# Reshaping a nanobody against an XRE-family regulator

The target is a transcriptional regulator with an XRE-family HTH domain, from Streptosporangiales: MDAATRGQTIRRARKRRNLSQAALAGLVGRSESWLSQVERGKRKVDSHEALTRPAEVLRIDIRDLTGDEASDRIGARYAW

The starting nanobody, numbered sequentially along its chain: EVQLVESGGGLVQAGGSLRLSCVASGITISGKVMAWYRQPPGNERDWVATIRPDGTNYADSVKGRFTVSRDNAKNTLYLQMNSLEPEDTATYYCWDLYADIWGQGTLVTVSS

The two are predicted to dock like this:
Amino acid sequence: MDAATRGQTIRRARKRRNLSQAALAGLVGRSESWLSQVERGKRKVDSHEALTRPAEVLRIDIRDLTGDEASDRIGARYAW
Amino acid sequence: EVQLVESGGGLVQAGGSLRLSCVASGITISGKVMAWYRQPPGNERDWVATIRPDGTNYADSVKGRFTVSRDNAKNTLYLQMNSLEPEDTATYYCWDLYADIWGQGTLVTVSS
């Protein structure tokens, strides 16, 4: 999963929880600047450890942030 | 069942101090992520402070004036508010991440 897609996923989940960037950053123990860069895809966050707390706070499956979801039937599988 | 009950709000002059309390029942707050929020009159609920097992975080507007803490033996979360300003006027809520519940709120009014 690339940084832009991860950032968009985090931003959408944060908005569903009605959390500001400052609130989410505070809940995960990071700066607001760090979160802003992550959401805009300007900072890579690809370690499982770094994504665990955000996934917990956002109440989403960590695989939505790592990209371990199996490809769907329309994508690569449909081509075969 | 799980409840959070805020108290300690009231009318205070600018420059004054208040300590808010949030008593939890039905859950143990030790080791949990908890937060304080506030809702100014006619506005949305804003994040104020977070306490985690590994530290605390504050909104820039309250940093240096407010302190969040907890007493695990009393199962109580605190917000010490110093150097209060009229802009701090709001209903203050505590929030528990794991139960995803709010208290009923306690009103703080800061007059000039």

Every structure and binding change here comes from computer prediction, not from experiment.

## Round 1

Problem: In the binder's CDR2, Arg52 hydrogen-bonds to the backbone of target Gly26 and lies against Gly29. In CDR3, Asp100 forms a salt bridge with target Arg17. What does R52T/D100W do?

Solution: Predicted affinity falls, and no reliable binding pose emerges. Threonine lacks arginine's reach and tryptophan cannot form a salt bridge, so either could be responsible. The starting design remains the template, the best design so far.

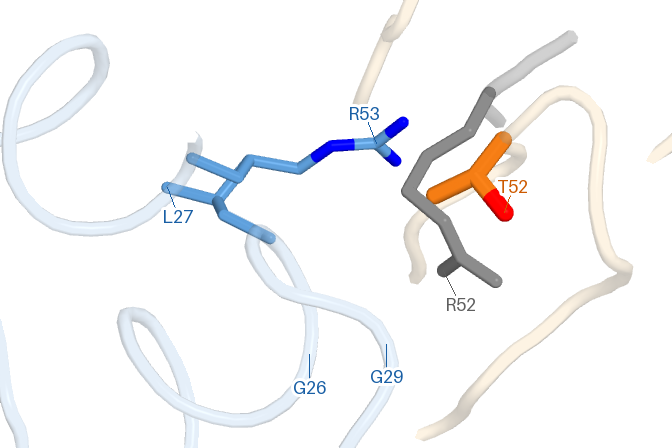
R52T near target Gly26 and Gly29, with the old side chain gray, the new one orange and target residues blue. Throughout, dashed lines are the polar contacts of just the one model drawn; the discussion ignores those that don't recur across predictions.

## Round 2

Problem: In CDR3, Leu97 rests on target Val57, while Tyr98 touches and hydrogen-bonds to target Glu56. Both make backbone hydrogen bonds to target Arg59. How does L97E/Y98R fare?

Solution: It lowers predicted affinity and leaves the pose uncertain. Glutamate may suit the nonpolar Val57 poorly, though the swaps cannot be judged separately.

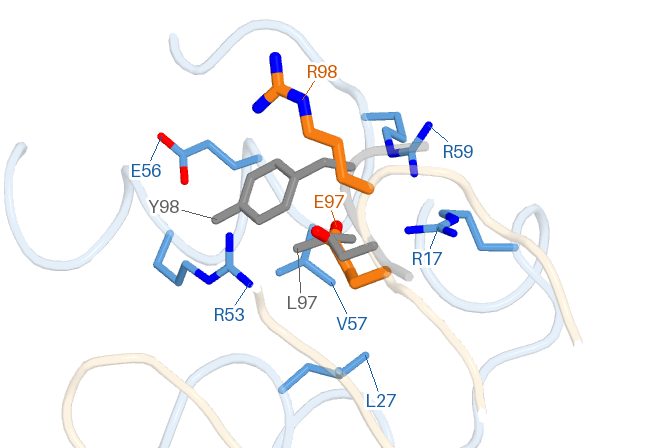
L97E/Y98R with target Glu56, Val57 and Arg59.

## Round 3

Problem: In CDR2, Thr50 sits against Gly26 and Leu27 of a target helix, and Asn57 also meets Gly26. What follows from T50S/N57Q?

Solution: Predicted affinity falls, with no dependable placement. Serine gives up a methyl group, and glutamine adds length where glycine lets the binder approach closely. Either might spoil the fit.

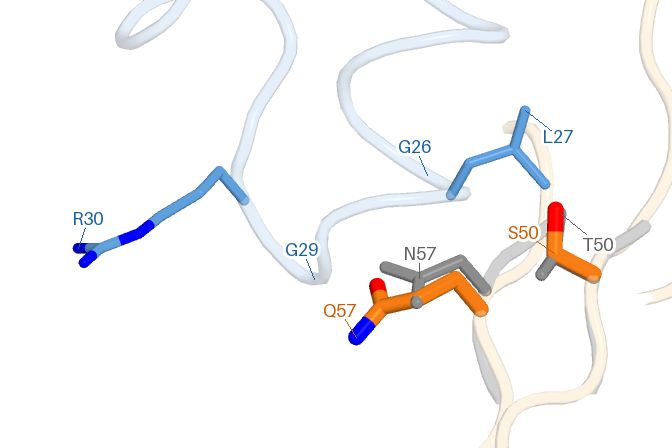
T50S/N57Q beside target Gly26 and Leu27.

## Round 4

Problem: The binder's Trp95, in CDR3, leans on target Leu27, and its Leu97 on target Val57. How does the smaller nonpolar pair W95F/L97V compare?

Solution: Predicted affinity drops, and the complex is unresolved. Shrinking these side chains may leave gaps against the target's helices.

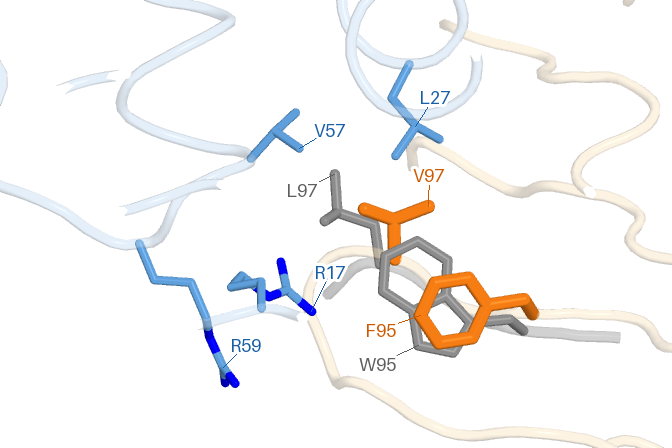
W95F/L97V with target Arg17, Leu27 and Val57.

## Round 5

Problem: T50I/L97I puts isoleucine at the binder's contacts with target Gly26 and Leu27 (Thr50) and with Val57 (Leu97). Which way does the prediction move?

Solution: Predicted affinity falls, without a trustworthy pose. Position 50 loses its hydroxyl and position 97 branches closer to the backbone, so polarity or shape could be at fault.

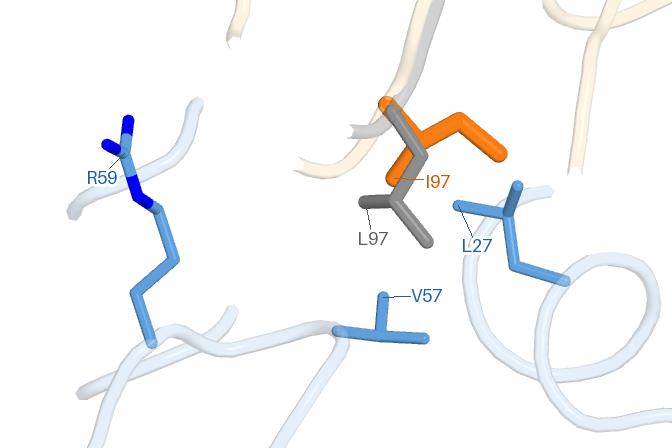
L97I near target Leu27, Val57 and Arg59.

## Round 6

Problem: The binder's Asn57 touches target Gly26, and its Asp100 pairs with target Arg17. What comes of N57L/D100E?

Solution: Predicted affinity declines, and the binder has no clear position. Glutamate keeps the charge but may misplace it, while leucine may be too bulky beside Gly26.

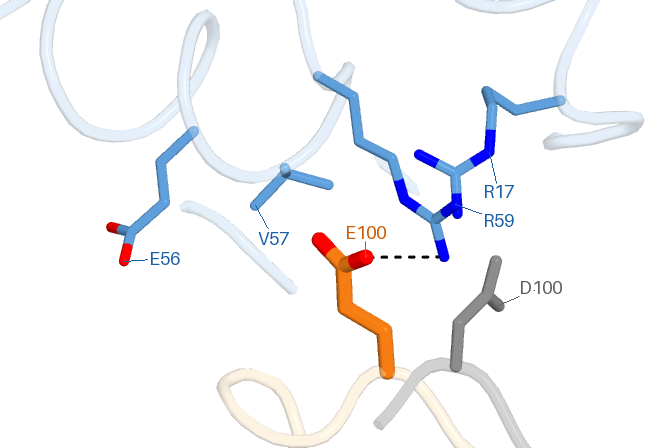
D100E with target Arg17 and Arg59.

## Round 7

Problem: R52S/L97M changes the binder's arginine that bonds to target Gly26 and its leucine against target Val57. What would you expect?

Solution: Predicted affinity falls, and no convincing complex forms. Serine is probably too short to replace arginine's bond, and flexible methionine may fit less snugly than leucine.

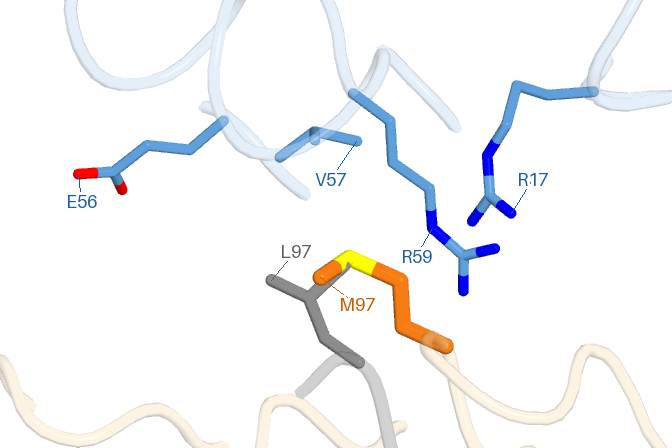
L97M among target Glu56, Val57 and Arg59.

## Round 8

Problem: The binder's Asn57 meets target Gly26, while Ala99 in CDR3 only grazes target Arg59. What is the effect of N57T/A99P?

Solution: Predicted affinity goes down, with the pose in doubt. Threonine's branch may crowd the helix, or proline may bend CDR3 out of shape. The template is still the starting design.

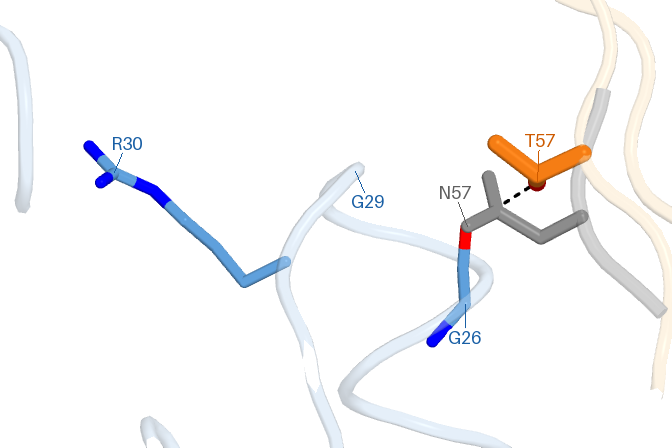
N57T beside target Gly26, Gly29 and Arg30.

## Round 9

Problem: The binder's Asn57 lies against target Gly26. Its Tyr98 contacts and hydrogen-bonds to target Glu56, with a backbone bond to Arg59. How does N57S/Y98R fare?

Solution: Predicted affinity rises, and this becomes the template. Ser57 keeps the Gly26 contact, perhaps fitting more easily because it is small. Arg98 only brushes Glu56 and loses tyrosine's hydrogen bonds, so the contacts do not explain the gain. Since Y98R also appears in round 2, the drop there likely owes much to L97E.

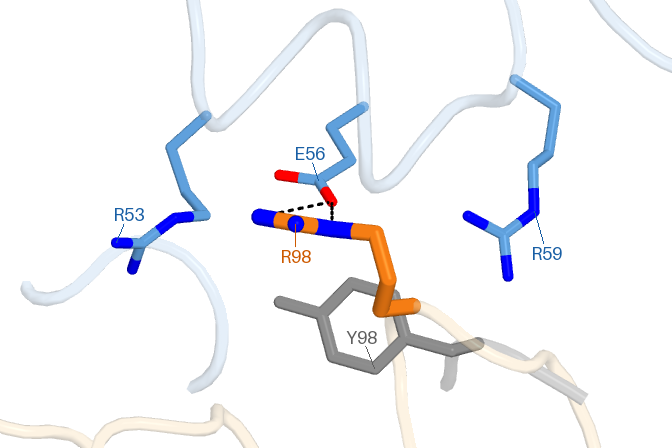
Y98R with target Arg53, Glu56 and Arg59.

## Round 10

Problem: In the new template, the binder's Arg52 still bonds to the target's Gly26 backbone, and Ser57 touches the same glycine. What does R52H/S57R do?

Solution: Predicted affinity falls sharply, and no pose is reliable. Histidine may not reach the backbone, while arginine at 57 brings bulk to a seemingly tight spot.

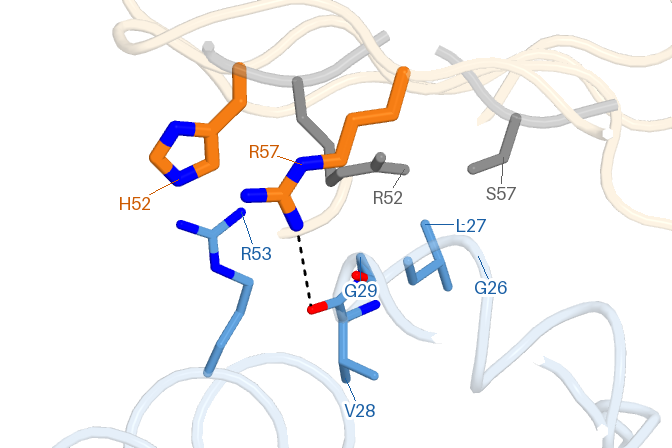
R52H/S57R around target Gly26, Leu27 and Gly29.

## Round 11

Problem: The binder's Ser57 contacts target Gly26. Its Leu97 now rests on both target Glu56 and Val57, keeping the backbone bond to Arg59. How about S57G/L97Q?

Solution: The fall in predicted affinity is large, and the placement uncertain. Glycine removes a side chain and may loosen CDR2, while glutamine brings a polar amide to a largely nonpolar contact.

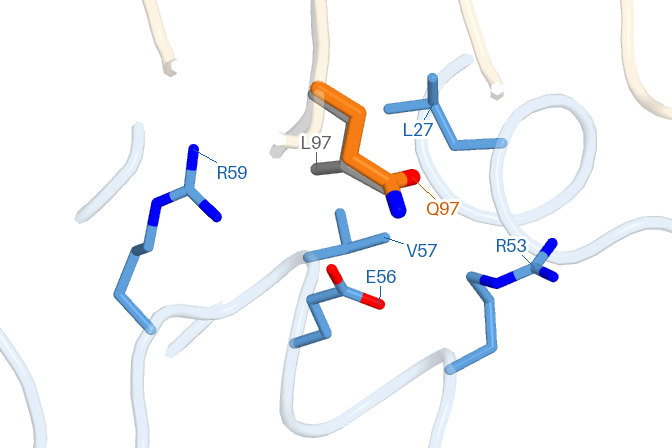
L97Q, laid onto the template's pose, near target Glu56, Val57 and Arg59.

## Round 12

Problem: In this template, the binder's Asp100 touches target Arg59 and forms its salt bridge there, while Leu97 covers target Glu56 and Val57. What happens with L97Q/D100E?

Solution: Predicted affinity plunges, leaving no credible pose. Each swap has now appeared in two weaker designs, but never alone. Lost nonpolar contact and a displaced charge are both plausible causes.

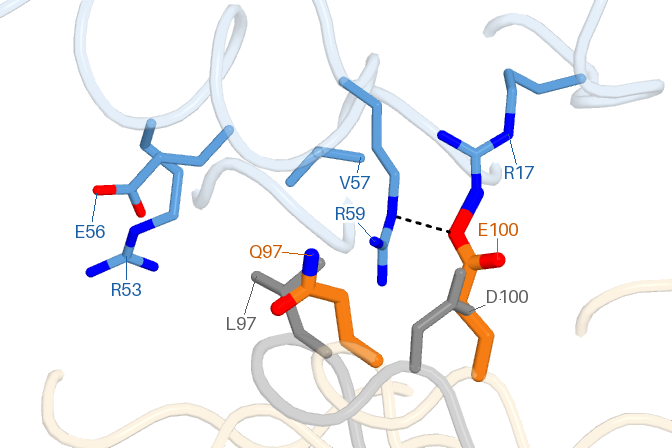
L97Q/D100E with target Glu56, Val57 and Arg59.

## Round 13

Problem: The binder's Thr50 sits against target Gly26 and Leu27, and its Arg52 bonds to Gly26 and touches Gly29. Where does T50N/R52Y lead?

Solution: Predicted affinity falls steeply, with no settled complex. A rigid tyrosine ring may be unable to follow arginine's path to the backbone, though this pair cannot reveal what asparagine contributes.

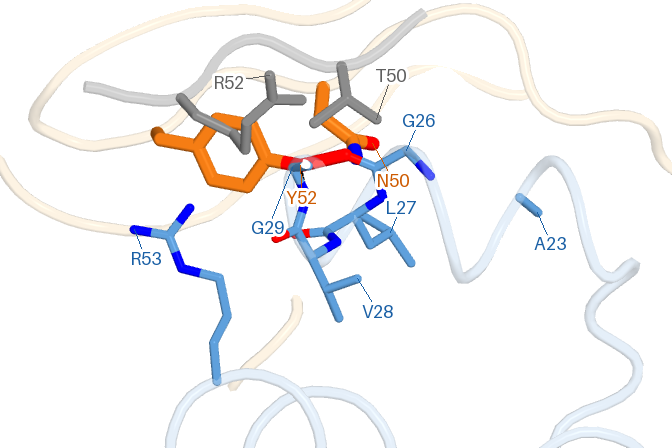
T50N/R52Y along target Gly26, Leu27 and Gly29.

## Round 14

Problem: R52K/L97P keeps a positive charge on the binder beside target Gly26 and Gly29, and puts proline where leucine meets target Glu56 and Val57. What is the result?

Solution: Predicted affinity is far lower, and the pose unclear. Lysine lacks arginine's flat, hydrogen-bonding guanidinium group. Proline has no backbone NH and restricts the loop, which could disrupt the bond to target Arg59.

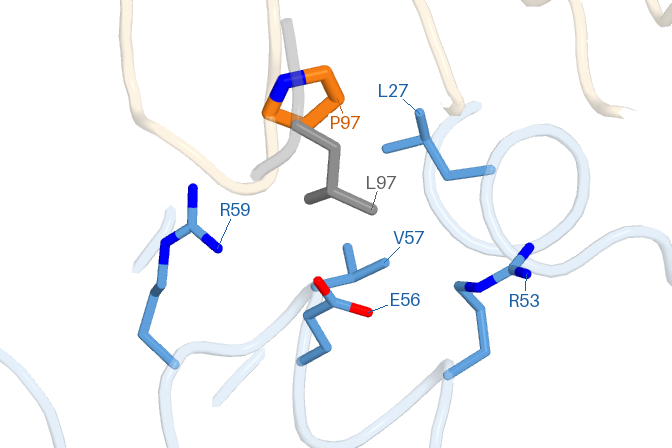
L97P, laid onto the template's pose, beside target Glu56, Val57 and Arg59.

## Round 15

Problem: In CDR1, the binder's Val33 makes only glancing contact with target Leu27 and Arg53. Its Thr50 rests on target Gly26 and Leu27. How does V33I/T50N compare?

Solution: Predicted affinity rises, and both swaps enter the template. Ile33 settles against target Arg53. Asn50 still touches Leu27 and now hydrogen-bonds to the backbones of Gly26 and Leu27, while binder Ser57 gains a bond to the Gly26 backbone. Extra nonpolar reach and polar partners for exposed backbone probably help, though neither swap is isolated. The result also points toward R52Y as the trouble in round 13.

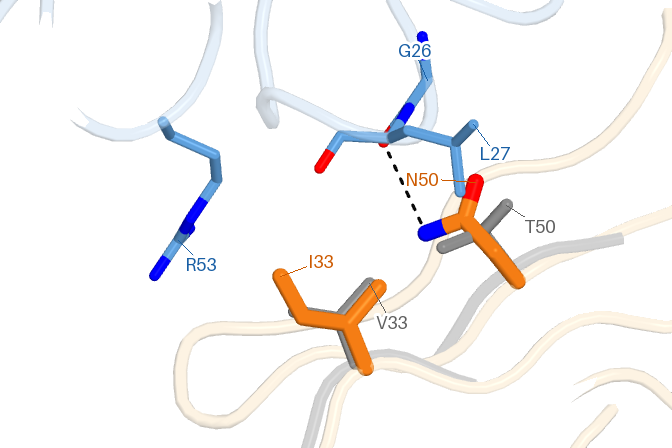
V33I/T50N with target Gly26, Leu27 and Arg53.

## Round 16

Problem: The binder's Ile33 touches target Arg53. Its Arg52, still bonded to Gly26, also lies near that like charge. What does I33R/R52E achieve?

Solution: Predicted affinity falls heavily, and no firm pose remains. Glutamate removes one repulsion but cannot donate a hydrogen bond to a backbone carbonyl, and Arg33 may create a new repulsion with target Arg53.

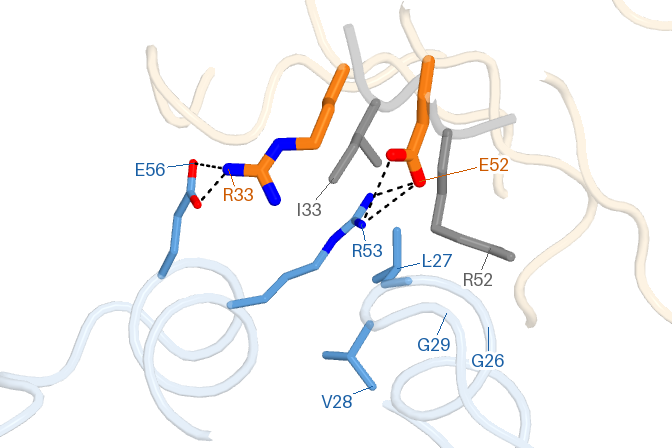
I33R/R52E near target Gly26, Gly29 and Arg53.

## Round 17

Problem: R52D/W95Y places an acid at the binder's contact with target Gly26, near Arg53, and a smaller ring where Trp95 meets target Leu27. How does it fare?

Solution: Predicted affinity drops a long way, with no dependable placement. Any attraction to Arg53 may be outweighed by losing arginine's backbone bond or tryptophan's broad surface.

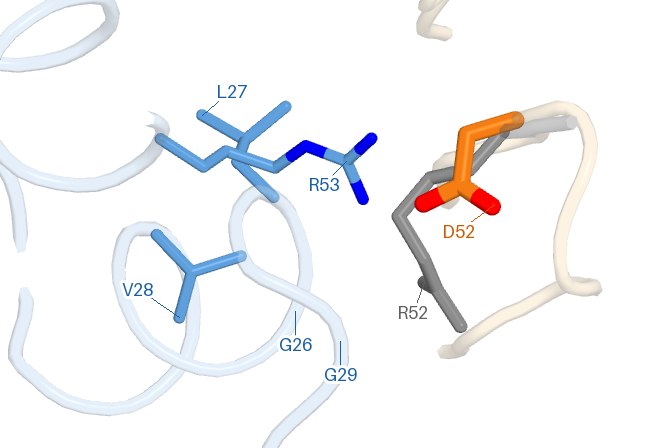
R52D, laid onto the template's pose, with target Gly26, Gly29 and Arg53.

## Round 18

Problem: The binder's Arg52 holds target Gly26 and Gly29, while its CDR2 neighbor Pro53 has no lasting target contact. What follows from R52W/P53Y?

Solution: A large fall in predicted affinity follows, and the complex is unresolved. Adjacent aromatic rings may crowd the site, and removing proline may reshape CDR2. The round 15 template stays.

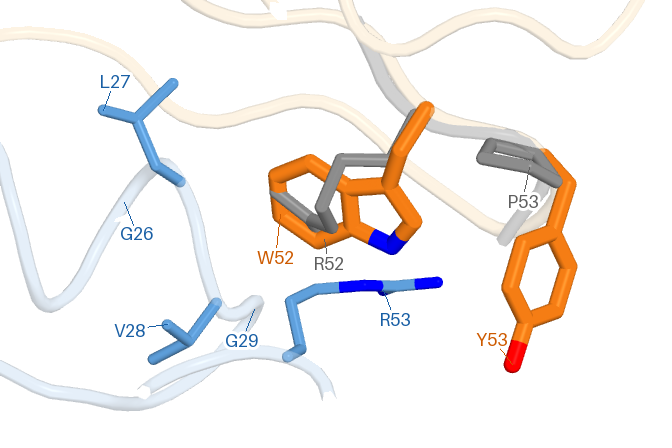
R52W/P53Y, laid onto the template's pose, near target Gly26, Val28 and Gly29.

## Round 19

Problem: The binder's Ala35, in CDR1, just skims target Leu27, and its Asp54, in CDR2, makes no consistent target contact. What does A35P/D54T do?

Solution: Predicted affinity rises, and both swaps are kept. Pro35 nestles against Leu27, while Thr54 remains out of steady contact. Binder Ile33 now also reaches Leu27, and Arg52 reaches target Val28. Trp95 trades Leu27 for target Arg17, Leu97 leaves target Glu56, and binder Asp60 no longer sits near the like-charged target Glu32. Closer fit around Leu27 and less repulsion may explain the gain, but the credit cannot be divided between the swaps.

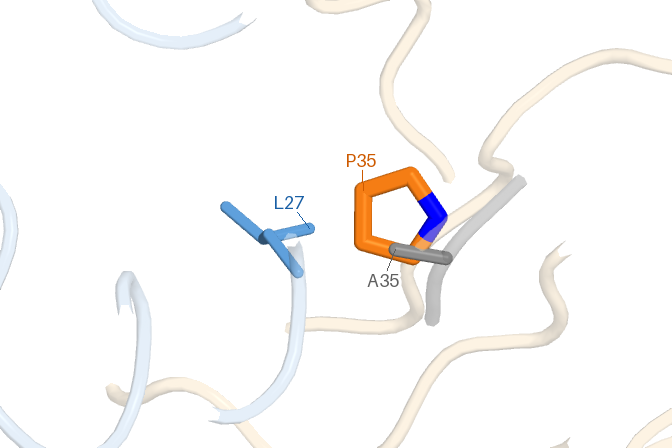
A35P beside target Leu27.

## What this target wants

The best design carries V33I/A35P/T50N/D54T/N57S/Y98R: EVQLVESGGGLVQAGGSLRLSCVASGITISGKIMPWYRQPPGNERDWVANIRPTGTSYADSVKGRFTVSRDNAKNTLYLQMNSLEPEDTATYYCWDLRADIWGQGTLVTVSS

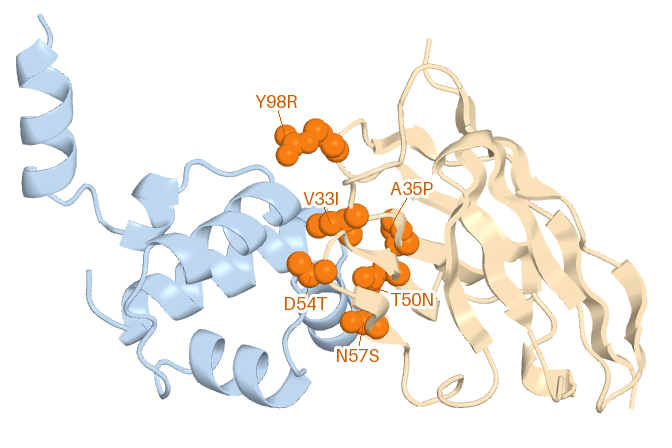
The whole final complex, with the target pale blue, the binder pale orange and side chains that differ from the start as orange spheres.

Its predicted affinity is far above the starting design's, although the modelled interface is only moderately confident. Because swaps come in pairs, the preferences at single positions are inferences.

The predictions favor nonpolar cover for target Leu27, supplied by the binder's Ile33, Pro35 and Leu97. Ile33 also meets target Arg53, and Leu97 meets Val57. Framework Trp47, never varied, lies over target Ala22, Ala23 and Gly26.

Around target Gly26, they favor hydrogen bonds to the backbone from side chains of suitable length: asparagine at binder position 50, arginine at 52 and a small serine at 57.

Target Arg17 is best served, in these models, by a salt bridge from the binder's Asp100, a backbone bond from Leu97 and the broad ring of Trp95, which also touches target Leu19. Binder Arg98 makes a backbone bond to target Arg59, with no clear role for its charge.

Above all, the predictions argue against replacing the binder's Arg52 or Leu97, since every design that does so loses predicted affinity, even with a close chemical relative. On thinner evidence, they disfavor smaller rings at 95, replacing Asp100, arginine at 33, and glycine or bulkier side chains at 57.